Scientist: The target is a putative SPP1 family phage head-tail adaptor from Bacillota, possibly just one domain of it.

Target sequence: MYNEIIKLRKIDRTYDEVGEPIETSTEIEVYAKILSIGQQEFYMAHTAGLKPELKFEIADYLDYQNESEIEHEGKIYRVLKTYRKSSKALEITVYGGVDLATS

Starting nanobody sequence: QVQLQESGGGLVQPGGSLRLSCAASGSDSAPKNVGWYRQAPGKQREPVAISRLFNEPTYAEPVKGRFTISRDNAQNKVYLQMNSLKPEDTAVYYCWLEEPYSRSDSWGQGTQVTVSS

In silico complex, binder last:
């Protein structure tokens, strides 16, 4: 069931001694499955002017460390929200997908 | 491009309060994340309080319980209520927002907060 591969991307922004931003990232690969985006979840995001695109489920919520981005099939998405579905599983809703070469 | 304008900074005695305001213009959608960073002289700019759409706000540990962020999406404003101010809160405070579909952040020009007896 968990046969999609996604990369959880953590983006850390700090500033050097002269005030210039420094951006670093780390990635981990996890297995996921794709879920349907619920009707109410879609409405809530849409009233804020955002369009959710995909929803993933990962089997172990401990694999998620508040990453802000997910890569899937050559696109980078932003995390909109997470929801702890069960004692272990985590749902992750994403939006704003862009191809890696264009961002 | 979103433009951000801070107000409400100033000089205050220890134990006092200030309320910072930030007005955003130039965007048709609510930002995903919006809030406040600060930078003291000789230090790195650090997050202070971030309001997150659909999630609880986050606060830097030194300000928890003293600062409260709030957000008015209808007026495109964000506020930082700063209570029980301490000299270590002295810094330039920057309004910050993460554009929902851009990879760039937007920053205000900053407002000085000075806590001194």
């Amino acid at each position: 069931m968990y046969n999609e591969i996604i990369k959880l991307r953590k983006i850390d922004r700090t500033y050097d001694e002269v005030g210039e931003p420094i951006e670093t990232s780390t990635e981990i690969e996890v297995y996921a499955k794709i879920l349907s985006i619920g009707q109410q979840e879609f409405y809530m995001a849409h009233t804020a002017g955002l369009k959710p695109e995909l929803k993933f489920e990962i089997a172990d919520y401990l694999d998620y460390q508040n990453e802000s981005e997910i890569e899937h099939e050559g696109k980078i998405y932003r995390v909109l929200k997470t929801y702890r579905k069960s004692s272990k599983a985590l749902e992750i809703t994403v939006y704003g997908g862009v191809d890696l070469a264009t961002s | 491009q979103v433009q951000l304008q801070e107000s409400g900074g100033g000089l205050v005695q220890p134990g006092g309060s200030l309320r910072l305001s930030c007005a955003a213009s130039g965007s048709d959608s609510a930002p995903k994340n919006v809030g406040w960073y600060r930078q003291a002289p000789g230090k790195q700019r650090e997050p202070v309080a971030i309001s997150r759409l659909f999630n609880e706000p986050t606060y830097a540990e030194p300000v928890k319980g003293r600062f409260t962020i709030s957000r008015d999406n209808a007026q495109n404003k964000v506020y930082l209520q700063m209570n029980s101010l301490k000299p270590e809160d002295t810094a330039v405070y920057y309004c910050w927002l993460e554009e929902p579909y851009s990879r760039s952040d937007s920053w205000g020009q900053g407002t000085q907060v000075t806590v001194s007896s």

Colleague: All the structures and outcomes here come from computational prediction, so real binding may differ.

Scientist: Numbering sequentially along each chain, what does S102Y in the nanobody's CDR3 do?

Colleague: It comes out behind in the prediction. The serine only grazes the target's R78, and with tyrosine the model cannot place the nanobody reliably. There may be too little room for a ring, though no contacts confirm that. The starting design remains the best design so far.

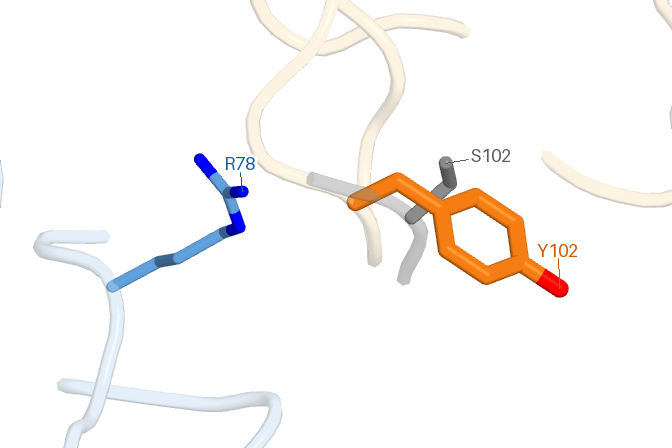
S102Y beside target R78, with the old side chain in gray, the new one in orange and target residues in blue. Dashes in these pictures mark polar contacts in a single prediction; only those that persist from model to model count as bonds in the text.

Scientist: What about F54T, in CDR2?

Colleague: That also falls behind and is dropped. The phenylalanine rests against the target's M44, A45 and L80, a hydrophobic patch, while the threonine variant has no dependable docking position. A small, partly polar side chain probably cannot cover that surface.

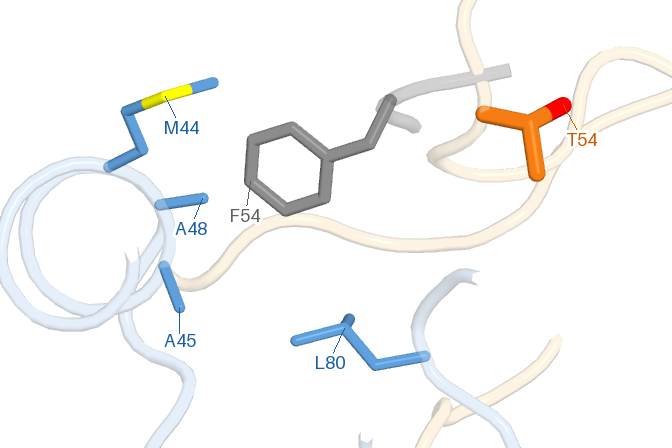
F54T laid onto the earlier design's pose, near target M44, A45, A48 and L80.

Scientist: How does D105E in CDR3 fare?

Colleague: It comes out ahead in the prediction and becomes the best design so far. The aspartate already forms a salt bridge with the target's R13. Glutamate keeps it, lies against both R13 and the target's Y15, and hydrogen-bonds to that tyrosine. One extra methylene seems to supply useful reach without changing the charge, although the nanobody's L53 loses its contact with target A48.

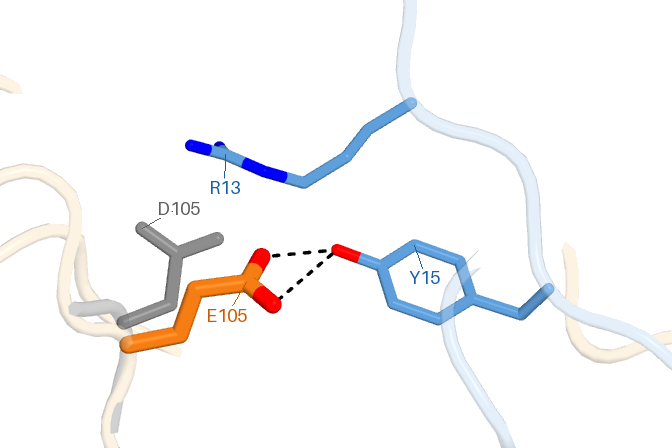
D105E with target R13 and Y15.

Scientist: With E105 in place, the next round is F54H.

Colleague: The prediction puts it far behind, so phenylalanine stays. As with threonine, the model finds no convincing arrangement for the complex. Histidine has a ring, but a smaller and more polar one, which suggests that the patch around the target's M44 and L80 needs a hydrophobic partner.

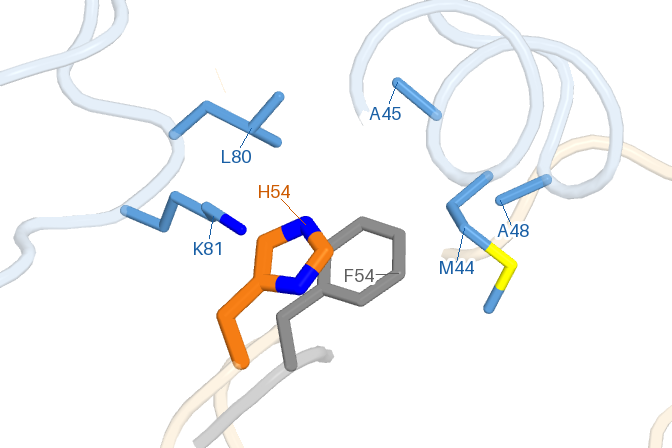
F54H laid onto the earlier design's pose, near target M44, A45, A48, L80 and K81.

Scientist: And the neighbouring CDR2 mutation, N55L?

Colleague: It comes out far ahead and is carried forward. Asparagine merely brushes the target's L80, whereas leucine settles along the strand from V79 through L80 and K81 to T82. The likely benefit is burial of nonpolar surface, which even lysine and threonine offer through their carbon atoms.

Other contacts shift too. The nanobody's K32 reaches target L50, and its framework Q44 trades target Y15 for I22 and a hydrogen bond to T14. Its A30 gives up a backbone hydrogen bond and close contact with target A48.

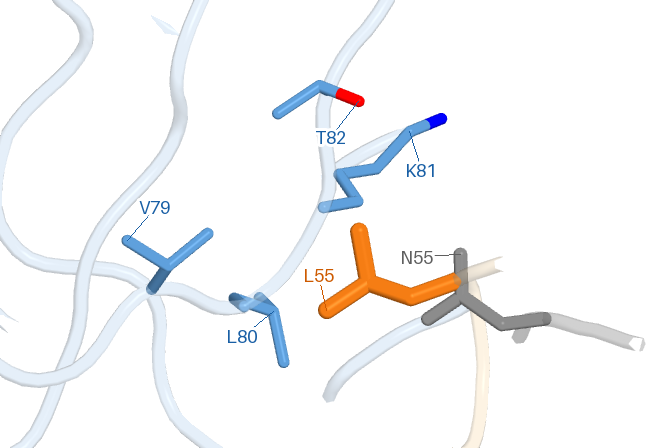
N55L with target V79, L80, K81 and T82.

Scientist: What happens if that leucine changes again, with L55F?

Colleague: The design drops far behind, and leucine is retained. Phenylalanine still meets the target's V79 and L80 but misses K81 and T82. The nanobody's K32 also loses its hold on target L50 and L80, and its R52 moves near the similarly charged target R78, outweighing, it seems, a new hydrogen bond from its Y101 to target E53. A flat ring may fit this strand less well than a branched chain.

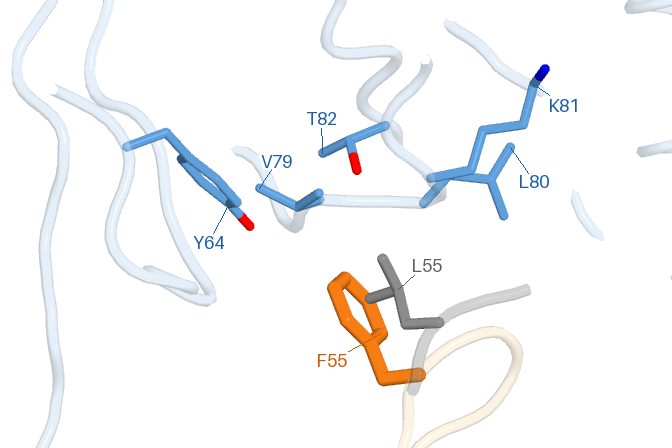
L55F with target Y64, V79, L80, K81 and T82.

Scientist: Does A30V in CDR1 make a difference?

Colleague: It comes out about level in the prediction, so alanine stays. Either side chain makes only glancing contact with the target's A48, leaving valine's extra methyl groups little to bury.

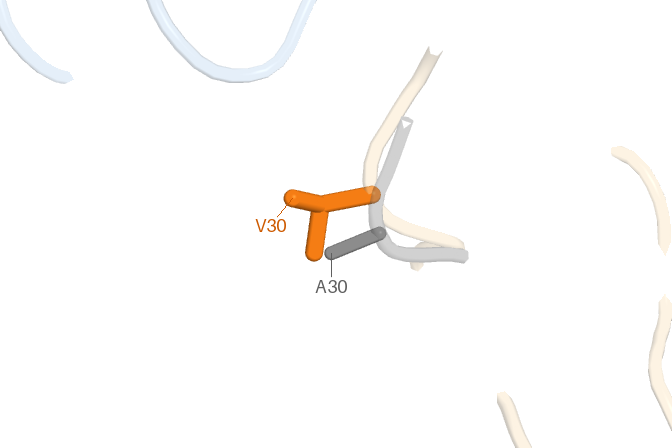
A30V, with no target residue near enough to be drawn.

Scientist: Then there is E98T, in CDR3.

Colleague: That lands far behind and is discarded. The glutamate makes a salt bridge with the target's R78, while threonine, shorter and uncharged, makes no lasting contact. The nanobody's K32 also comes away from target L50 and L80. Losing the charge pair plausibly contributes, but so may that wider loosening.

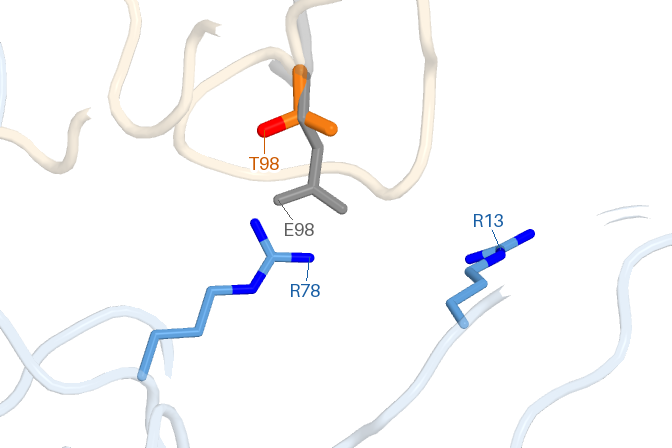
E98T with target R13 and R78.

Scientist: How about reversing a CDR3 charge with R103D?

Colleague: It comes out behind, and the best design so far keeps its arginine. That residue forms a salt bridge with the target's E69 and lies against the target's R78 despite their shared charge. Aspartate pairs with R78 instead, giving up E69. Meanwhile the nanobody's K32 gains target Y95 but loses a hydrogen bond to the backbone of target L80. Apparently, removing a possible repulsion does not repay the loss of arginine's reach and existing partner.

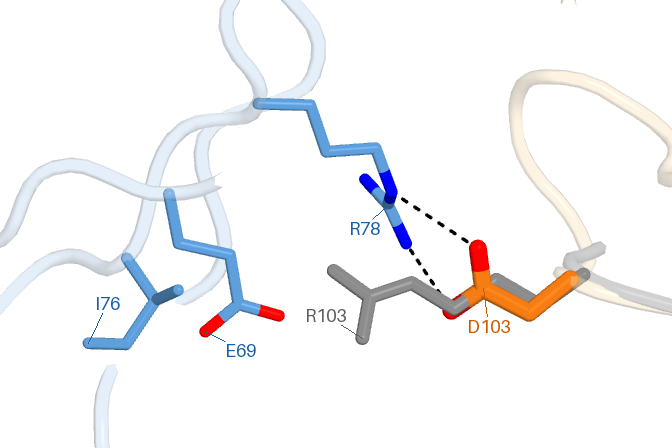
R103D with target E69, I76 and R78.

Scientist: Where does L55Y in CDR2 end up?

Colleague: Far behind in the prediction, so leucine stays again. Tyrosine touches the target's K81 and hydrogen-bonds to the backbone of T82, but abandons V79 and L80. Elsewhere, hydrogen bonds are both gained and lost, and the nanobody's K32 leaves target L50. I infer that a polar bond is a poor substitute for covering the hydrophobic part of this strand.

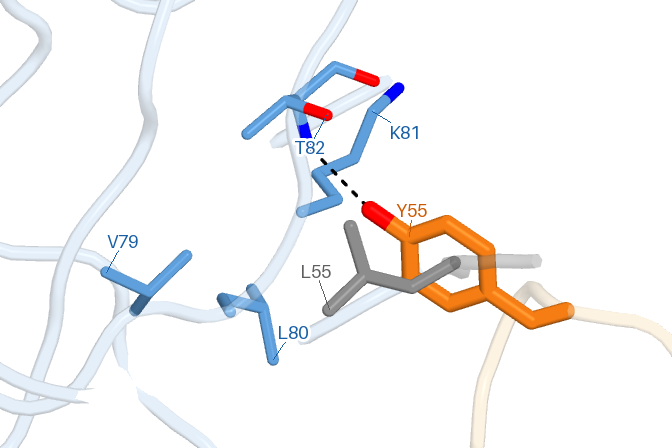
L55Y with target V79, L80, K81 and T82.

Scientist: This round combines S29L in CDR1 with Y101D in CDR3. What is the result?

Colleague: The pair comes out ahead, and both mutations enter the best design so far. Position 29 has no consistent target contact before or after. The nanobody's Y101 lies against the target's L50, Y95 and G96 and hydrogen-bonds to the backbone of K51, while aspartate keeps only L50.

Elsewhere, the nanobody's P31 gains target A48 and its T58 gains target N66, but its K32 leaves target L50 and L80, and its R52 approaches target R78. These contacts do not readily explain the improvement, and neither mutation can be credited alone.

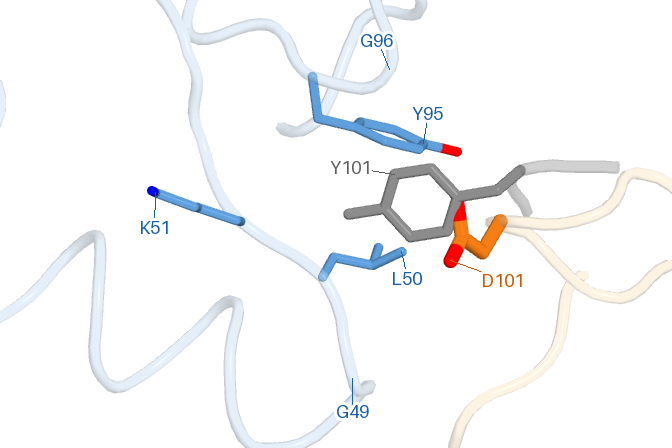
Y101D with target G49, L50, K51, Y95 and G96.

Scientist: What about L53M in CDR2 together with P100Y in CDR3?

Colleague: They come out far behind, and neither is kept. Methionine rests on the target's A48, which leucine only skims. The proline touches target L50 and makes a backbone hydrogen bond to target Y95. Tyrosine loses that bond, though it contacts the target's G49, L50 and Y95 and hydrogen-bonds to the G49 backbone.

Among other shifts, the nanobody's D101 leaves target L50 and its T58 leaves target N66. Replacing the rigid proline may reshape the loop, but the two mutations' effects cannot be separated.

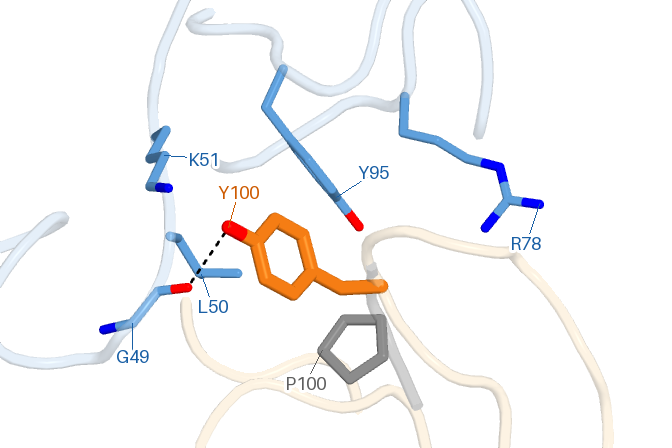
P100Y with target G49, L50, K51, R78 and Y95.

Scientist: How does L55F do on the current background?

Colleague: It finishes behind and is set aside. Leucine here spans the target's V79, L80 and K81, whereas phenylalanine holds only V79. Although CDR3 picks up contacts with target Y95 and G96, the salt bridges from the nanobody's R103 to target E69 and from its E105 to target R13 disappear. On both backgrounds, the larger side chain covers less of the strand.

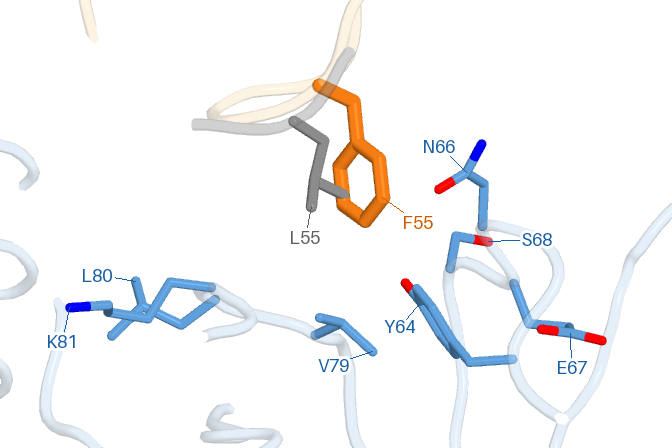
L55F with target Y64, N66, E67, S68, V79, L80 and K81.

Scientist: And P100I on its own, in CDR3?

Colleague: The prediction places it behind, so proline remains. Isoleucine lies against the target's L50 and Y95, but the backbone hydrogen bond to Y95 goes, as does the bridge between the nanobody's R103 and target E69. Both replacements for proline lose that hydrogen bond, which suggests that proline helps by setting the loop's shape.

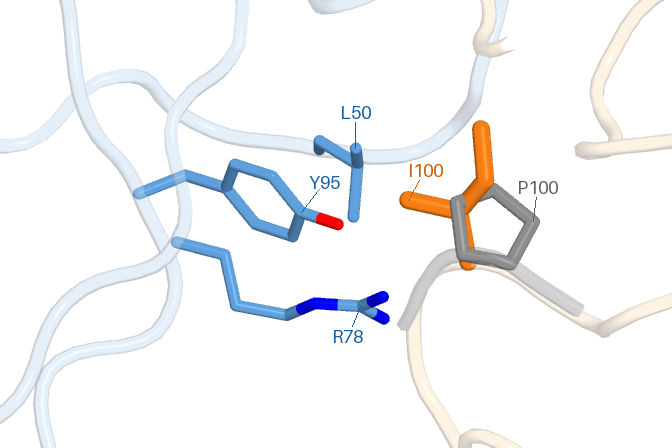
P100I with target L50, R78 and Y95.

Scientist: What comes of R52L in CDR2 combined with R103E in CDR3?

Colleague: That variant comes out far behind and is not kept. Both arginines sit near the target's positive R78, but R52 also touches target S68, and R103 pairs with target E69. With both replaced, the model cannot settle on a binding position. A glutamate facing E69 could be unfavorable, consistent with R103D, but losing R52 may matter too.

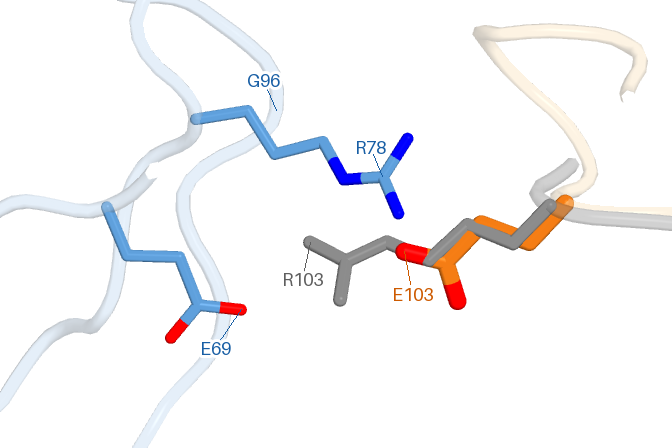
R103E laid onto the earlier design's pose, near target E69, R78 and G96.

Scientist: How do N33D in CDR1 and F54Y in CDR2 do together?

Colleague: They trail far behind, and both are dropped. Aspartate turns a faint contact with the target's R78 into a salt bridge. Tyrosine, however, touches target L80 and K81, where phenylalanine covers M44, A48 and L80. The nanobody's P31 also slides from target A48 to G49 and L50. Leaving the helix is a plausible cost, in line with the other polar replacements at 54, though N33D could share responsibility.

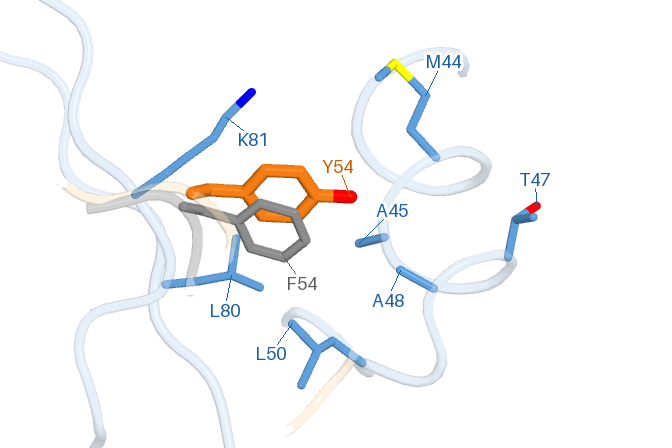
F54Y with target M44, A45, T47, A48, L50, L80 and K81.

Scientist: What does R52K do in CDR2?

Colleague: It comes out roughly even, and arginine stays. Lysine hardly reaches the target's S68 and no longer sits close to target R78. The nanobody's D101 gains a backbone hydrogen bond to R78, while its E98 and E105 lose their salt bridges. The contacts leave the tie unexplained, and caution against treating any one salt bridge as indispensable.

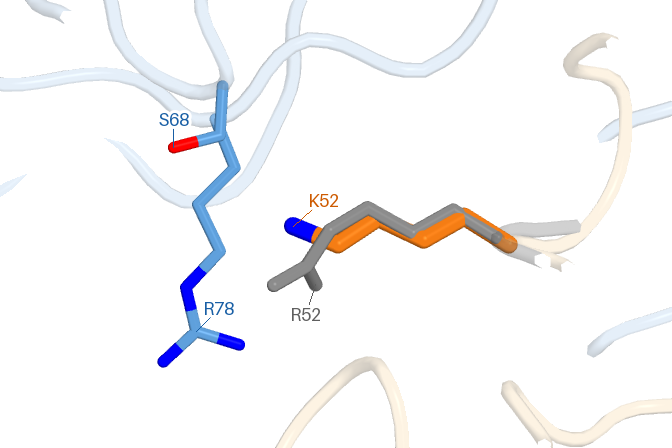
R52K with target S68 and R78.

Scientist: Which design is best overall?

Colleague: The one carrying S29L, N55L, Y101D and D105E. It comes out far ahead of the start in the prediction, with a confidently modelled interface.

Its sequence is: QVQLQESGGGLVQPGGSLRLSCAASGSDLAPKNVGWYRQAPGKQREPVAISRLFLEPTYAEPVKGRFTISRDNAQNKVYLQMNSLKPEDTAVYYCWLEEPDSRSESWGQGTQVTVSS

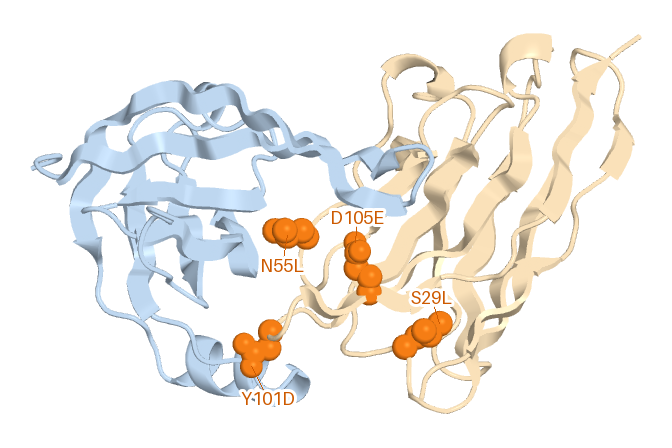
The final complex, with the target in pale blue, the nanobody in pale orange and side chains that differ from the start as orange spheres.

Scientist: So what does this target want from a binder?

Colleague: The predictions favor a hydrophobic pair in CDR2: phenylalanine at 54 against the target's M44, A48 and L80, and leucine at 55 along its V79 to K81. In CDR3, they favor proline at 100 beside target L50 and Y95, glutamate at 98 for target R78, arginine at 103 for target E69, and glutamate at 105 for target R13 and Y15. The nanobody's framework Y37, R45 and W107 also meet that Y15.

They disfavor smaller or more polar residues at binder position 54, aromatic rings at 55, tyrosine at 102, replacing the proline at 100, threonine at 98 and an acid at 103. A new salt bridge or hydrogen bond is not enough to improve predicted binding when established contacts are lost along the way.